# Fitting a minibinder to a greasy helix with charged ends

How does a small protein hold on to a helix made mostly of alanine, glycine and other hydrophobic residues? Such a surface offers few side chains for hydrogen bonding. At this site, the helix has acidic residues at one end, arginines at the other and a patch of β-strand alongside, so a binder faces both oily and polar chemistry.

The target is a PEP-CTERM protein-sorting domain-containing protein from Oxalicibacterium flavum, and the binder has 70 residues and meets it with two helices. All structures and binding effects here are computed rather than measured, and they may be mistaken.

Target sequence: MILAGVLAVSCVGAYAANYDVDLGSPSPNGTYSGVFGGTQSVAGAFEDTFTFTPAVSGWALGSLITTSLNAYDDIEFTSATLNGVPFSFGNQGGGQYGFTTVSFLEGPLVIKVFGIAGPALAVGSAMAAAYSGTLSISAVPEPETYAMMLAGLGVFGFMARRRRKNEEREKEGAEPAMA

Starting binder: DLENIRRRLRRIRRNTEITIWAVGNVLDYADDEGYDDPFVREMVTTALTLAKLVMIQNYRDLKSIIKELQ

Modelled complex:
């Protein structure tokens, strides 16, 4: 899950950054996919724009995830869109996970990410945090493509339930204050 | 030929198995969290959309296979 952060290191984002992402050649089943991401070195609000090539149209799904190192080197997404289709965000163990609906979109594909770097820090503070995301699109999608997208949601659901149950167990293990 | 048909049938089965598993996990998550949360509603909607697309393609493939076996 990482590598988009490495690519984004060459793009020191702060306020507004623009990235061009090459999806390359499609897989044999006609699916284009790519990993993208951004890094932030200064606390404050940011807007990153990712433009994907080639300009393909098809059924698309986008995802985003934060990779927080600690409470200060952190990124909070405030919103994101894929060609205007909003990402829905949920919590995942001290971070955020987001995804779009699966929609038929006309290229070029553009993801805009809005967030706050270092929300626990004074604006302008030095920090280091990253986030990553994926984009999949297929003009003539095979069932394997949709099944793989669906498997991603299934894994998220499974892991989020495990994380929630662990938190409930920890809370249940604490003695009631008035016992 | 027959081996080609077998490969296509195994692919349909695999995608169906993935769909059953993943939809089940999404529904279990939604049941725990509640549909009041817009994130939950979006996750369920996306899962249903993907499941529908898998089923449409599986149906088309099965029709093609049945026609080839006539």
């Amino acid at each position: 899950m990482i590598l988009a952060g490495v690519l984004a290191v060459s793009c020191v984002g702060a306020y507004a950054a623009n990235y061009d992402v090459d999806l390359g050649s499609p897989s044999p089943n006609g699916t284009y996919s790519g990993v993208f991401g951004g890094t932030q070195s200064v606390a404050g609000a940011f807007e990153d724009t990712f433009t994907f090539t080639p300009a393909v149209s098809g059924w698309a799904l986008g995802s985003l995830i934060t990779t927080s190192l600690n409470a200060y080197d952190d990124i909070e997404f405030t919103s994101a869109t894929l060609n205007g289709v909003p990402f829905s965000f949920g919590n995942q163990g001290g971070g955020q996970y987001g995804f779009t609906t699966v929609s038929f979109l006309e290229g070029p594909l553009v993801i805009k990410v809005f967030g706050i770097a270092g929300p626990a820090l004074a604006v302008g503070s030095a920090m280091a945090a990253a986030y990553s995301g994926t984009l999949s699109i297929s003009a003539v999608p095979e069932p394997e493509t949709y099944a793989m997208m669906l498997a991603g949601l299934g894994v998220f659901g499974f892991m989020a339930r495990r994380r929630r149950k662990n938190e409930e167990r920890e809370k249940e293990g604490a003695e009631p204050a008035m016992a | 030929d027959l081996e080609n048909i077998r490969r296509r049938l195994r692919r349909i089965r695999r995608n169906t198995e993935i769909t059953i598993w993943a939809v089940g996990n999404v529904l279990d998550y939604a049941d725990d969290e509640g549909y009041d949360d817009p994130f939950v509603r979006e996750m369920v909607t996306t899962a249903l959309t993907l499941a529908k697309l898998v089923m449409i393609q599986n149906y088309r493939d099965l029709k093609s296979i049945i026609k080839e076996l006539q």

Each variant is compared with the reference, meaning the best design so far. Mutations are always in the binder.

## M to L at position 43

Q: M43, in the binder's second helix, lies against the target's F99, L153 and F156. Which is predicted to bind more tightly, the leucine variant or the reference?

A: The variant, which becomes the reference. L43 keeps the target's L153 and F156 but loses F99, while the binder's R14 gains a salt bridge to target E144. Leucine is less flexible than methionine and may settle more cheaply into this hydrophobic patch.

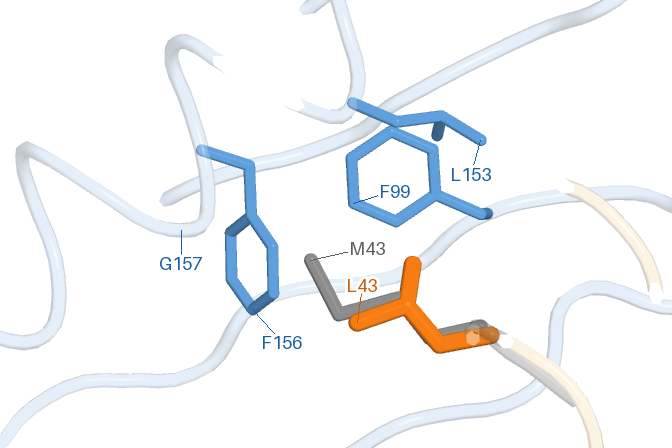
M to L at position 43, old side chain in gray and new in orange, with target F99, L153, F156 and G157 in blue. Dashes in these pictures mark polar contacts in a single prediction; some don't hold up in repeat predictions, and the text doesn't count them.

## F to E at position 39, L to I at 53, V to T at 54

Q: Binder F39 covers the target's S88, F89, G90, F99 and F156. L53 touches target Y146, and V54 touches Y146 and A147. Do these mutations make a better or a worse predicted binder?

A: A far worse one, with no reliable placement on the target. Putting a charge into an aromatic cluster is a plausible cause, though the three mutations cannot be separated.

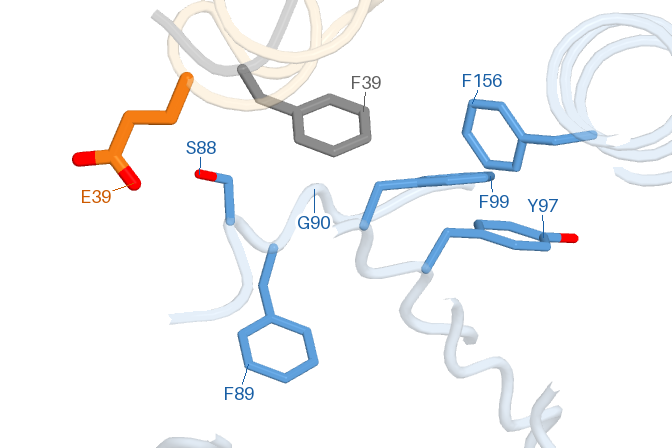
F to E at position 39, overlaid on the earlier design's pose, with target S88, F89, G90, Y97, F99 and F156.

## Q to H at position 57

Q: Binder Q57, in the second helix, touches the target's P143. How would histidine change the modelled engagement?

A: It strengthens it and is carried forward. H57 reaches target Y146 as well as P143, perhaps because a flat ring sits well against other rings. Elsewhere, binder R11 gains a salt bridge to target E144, and binder N25 meets target F158.

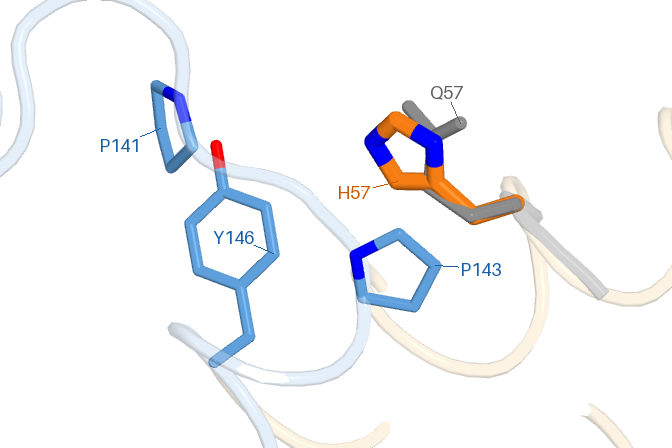
Q to H at position 57, with target P141, P143 and Y146.

## N to L at position 15, E to Q at 33

Q: In the binder's first helix, N15 touches the target's P143, E144 and A147, and E33 forms a salt bridge with target R164. Is this pair predicted to be a help, a hindrance or neither?

A: Neither, really, so the reference stays. L15 retains the target's P143 and E144, while Q33 makes no lasting contact. Either both mutations matter little or their effects cancel.

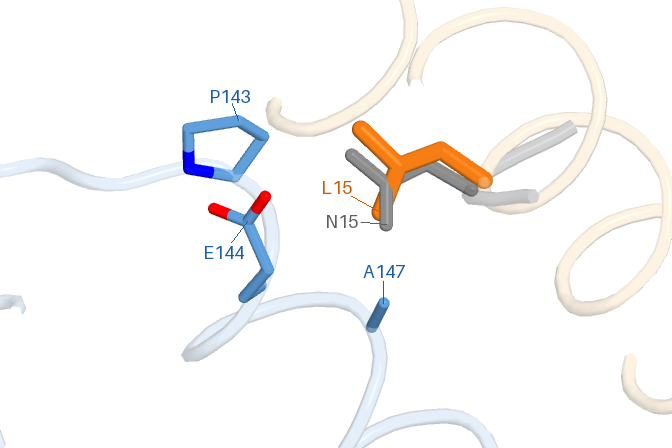
N to L at position 15, with target P143, E144 and A147.

## Y to H at position 29, L to F at 53

Q: Binder Y29 lies across the target's F156, G157 and A160 and hydrogen bonds to its Q92. L53 rests against target Y146. Would these mutations improve the binder?

A: Probably not; the prediction is far worse. F53 still meets target Y146, but H29 keeps only G157. The smaller ring's lost coverage and hydrogen bond seem the likelier cause, although neither mutation is tested alone.

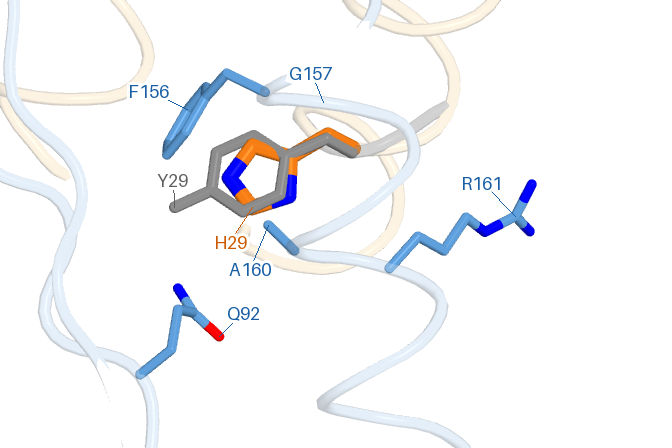
Y to H at position 29, with target Q92, F156, G157, A160 and R161.

## W to D at position 21

Q: Binder W21, in the first helix, covers the target's G154 and V155. Would aspartate make predicted binding worse or better?

A: Much worse. D21 has no persistent contact, and binder N25 and D32 lose hydrogen bonds to target G154 and R164, respectively. Glycine leaves an exposed stretch of helix that a broad ring can cover and a short, charged side chain presumably cannot.

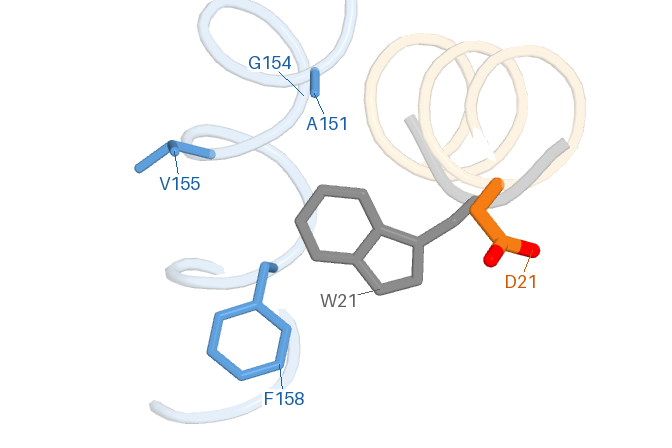
W to D at position 21, with target A151, G154, V155 and F158.

## E to R at position 42, V to A at 54

Q: Binder E42 touches the target's strand residues S88 and F99, and V54 touches its Y146 and A147. Does the variant or the reference bind more tightly in the models?

A: The reference, by a wide margin. The variant has no dependable bound arrangement, so contacts offer no explanation. Reversing the charge at 42 or removing hydrophobic bulk at 54 could each be responsible.

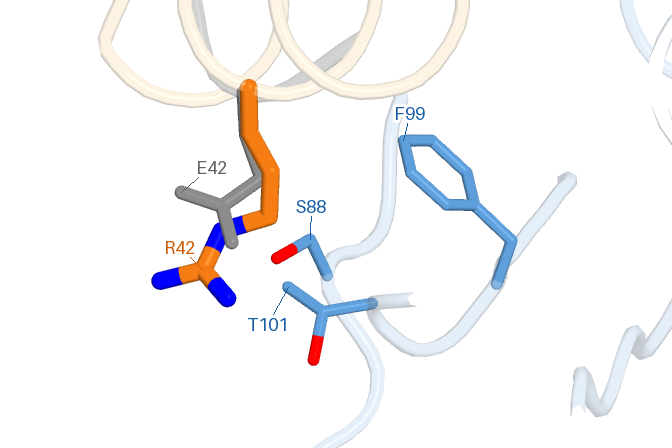
E to R at position 42, with target S88, F99 and T101.

## V to L at position 54

Q: Binder V54 sits against the target's Y146 and A147. Does one extra carbon make a better or a worse predicted binder?

A: A worse one. L54 keeps both partners and adds target P143, and binder E42 picks up target T101. The contacts do not explain the decline; possibly the longer side chain crowds the fit.

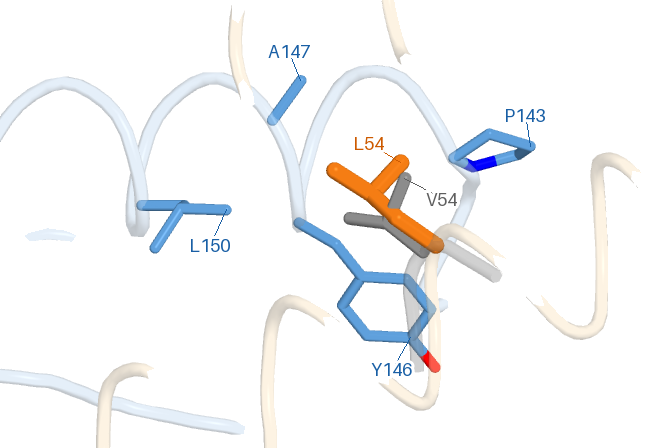
V to L at position 54, with target P143, Y146, A147 and L150.

## D to Q at position 32, E to L at 42, H to I at 57

Q: Binder D32 forms a salt bridge with target R161 and a backbone hydrogen bond with R164. E42 touches the target's S88 and F99, and H57 its P143 and Y146. What happens to the modelled engagement?

A: It weakens sharply, and no trustworthy complex emerges. Two acids and a ring disappear together, so the cause remains open.

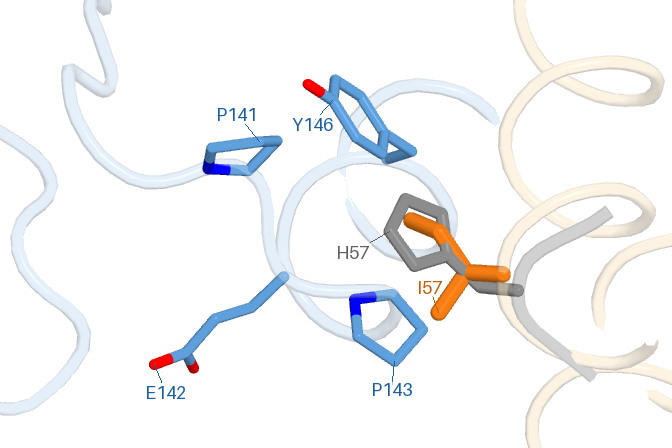
H to I at position 57, with target P141, E142, P143 and Y146.

## R to H at position 14, V to Y at 54

Q: Binder R14 pairs with the target's E144, and V54 contacts its Y146 and A147. What is the computed verdict: help, hindrance or neither?

A: A hindrance. H14 holds no steady contact, and Y54 trades both of valine's partners for target P143. Tyrosine may be too large for valine's spot, though the lost salt bridge could contribute.

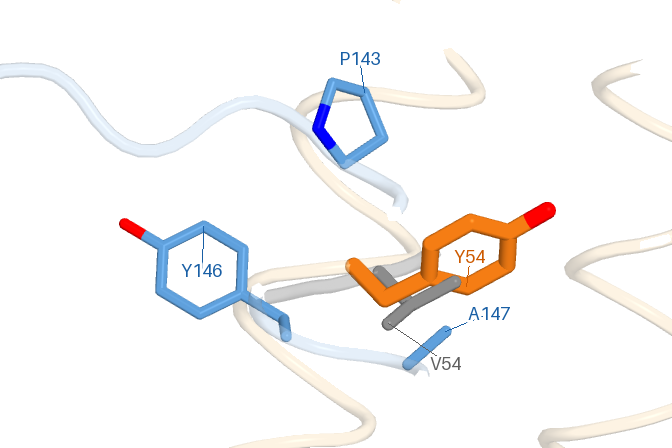
V to Y at position 54, with target P143, Y146 and A147.

## E to I at position 42, T to I at 46, A to S at 47

Q: Binder E42 meets the target's S88 and F99, T46 meets its F99 and L153, and A47 only grazes its L150 and L153. Would these mutations make the binder better?

A: Probably not; it looks far worse, and the prediction cannot place it with any certainty. This is the third steep decline among variants lacking an acid at 42, which is suggestive, but each also carries other mutations.

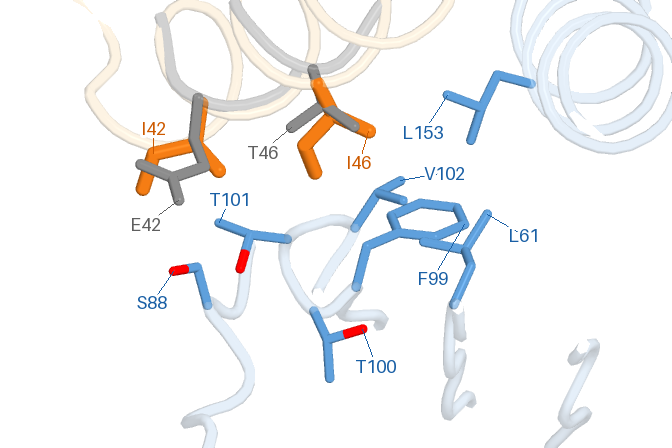
T to I at position 46 and E to I at 42, with target L61, S88, F99, T100, T101, V102 and L153.

## N to L at position 15, E to D at 42

Q: Binder N15 touches the target's P143, E144 and A147, and E42 its S88 and F99. Would this pair make expected binding worse or better?

A: Better, and both mutations join the reference. L15 again contacts target P143 and E144. D42 gives up target F99 but hydrogen bonds to S88, so the shorter acid may be better placed for that hydroxyl. Neither mutation is tested alone, so the credit stays shared.

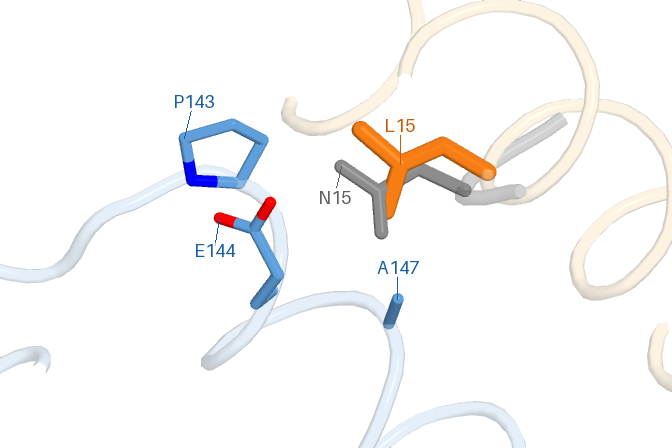
N to L at position 15, with target P143, E144 and A147.

## A to Q at position 22

Q: Binder A22, in the first helix, faces the target's L150. Which is predicted to hold on more tightly, the glutamine variant or the reference?

A: The reference. Q22 adds target A151, but binder W21 loses target G154 and V155, and binder N25 loses its hydrogen bond to the G154 backbone. The longer side chain probably props the helices apart.

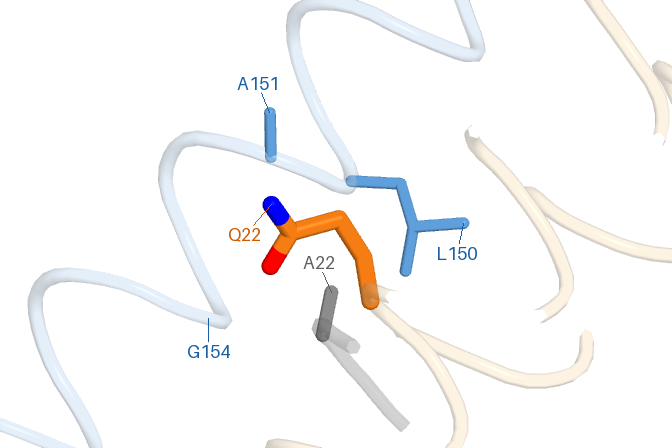
A to Q at position 22, with target L150, A151 and G154.

## R to Y at position 14, A to S at 22, L to S at 53

Q: Binder R14 forms a salt bridge with target E144, A22 touches target L150, and L53 touches target Y146. Is the result a better or a worse predicted binder?

A: A better one, and all three mutations are kept. Y14 has no stable contact, so the earlier salt bridge appears dispensable. S22 and S53 retain their partners, while binder W21 gains target F158 and binder D32 settles against target R164. Small serines may allow a closer fit, but no single mutation can be credited.

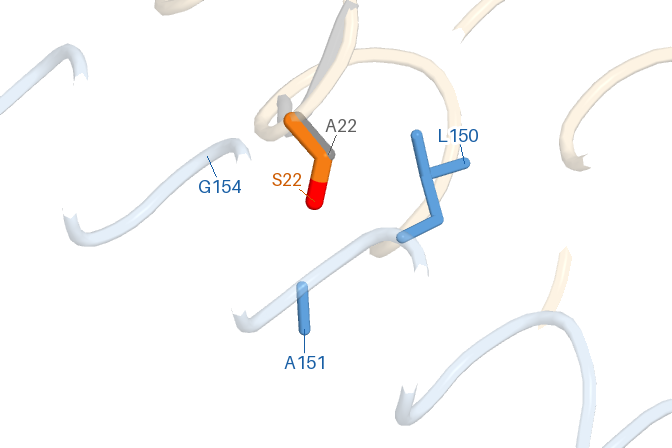
A to S at position 22, with target L150, A151 and G154.

## Y to G at position 29, V to L at 54

Q: Binder Y29 covers the target's F156, G157 and A160, and V54 its Y146 and A147. How would these mutations change the modelled engagement?

A: They weaken it greatly. G29 merely brushes target G157 and R161, and L54 again adds P143. The binder's L15, W21 and V23 lose target E144, F158 and L150, respectively. L54 alone causes a milder decline in an earlier reference, so replacing the ring with helix-destabilizing glycine probably adds to the damage.

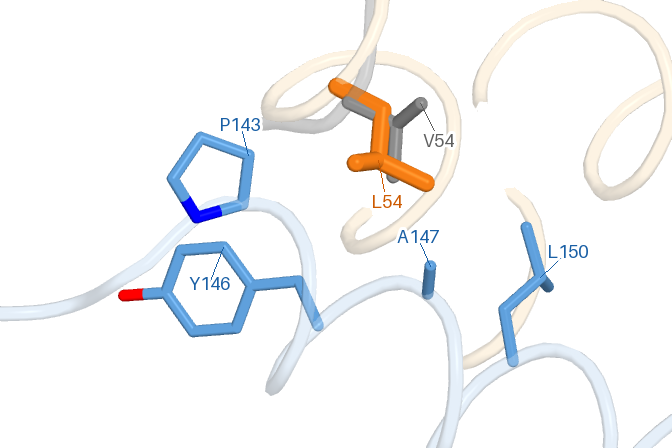
V to L at position 54, with target P143, Y146, A147 and L150.

## The best design

The best design carries Y14, L15, S22, D42, L43, S53 and H57. It is predicted to bind far better than the starting design, with a confidently modelled interface.

Final binder: DLENIRRRLRRIRYLTEITIWSVGNVLDYADDEGYDDPFVRDLVTTALTLAKSVMIHNYRDLKSIIKELQ

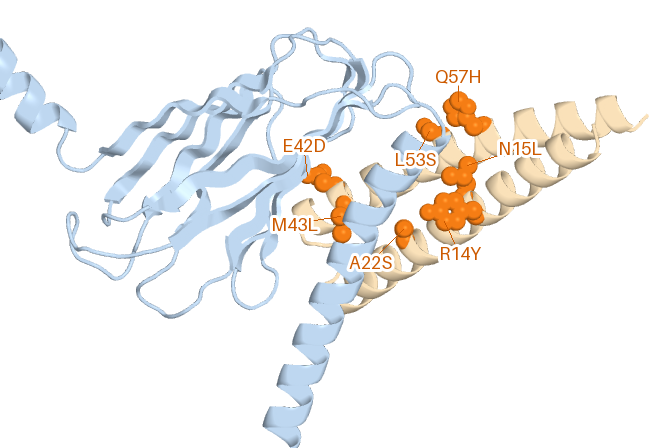
The final complex, with the target pale blue, the binder pale orange and side chains that differ from the start as orange spheres.

## What this target wants

The predictions favor broad aromatic side chains over the target's glycines: binder W21 over G154 and Y29 over G157. Binder F39 and L43 cover the hydrophobic patch around target F99 and F156. Binder T19, V23, V26, T46 and L50 surround target L150 and L153, though none is tested alone.

Where the helices approach closely, the models prefer compact residues: alanine or serine at binder position 22 and valine at 54. Histidine suits position 57, beside target P143.

At the polar edges, the best model pairs binder D28, D32 and E33 with the target's R161 and R164, and binder R11 with target E144. An acid appears favored at binder position 42, with aspartate hydrogen bonding to target S88.

The predictions argue against shrinking or charging the binder's interface aromatics and against adding much bulk at 22 or any at 54, even when the larger side chain reaches more of the target.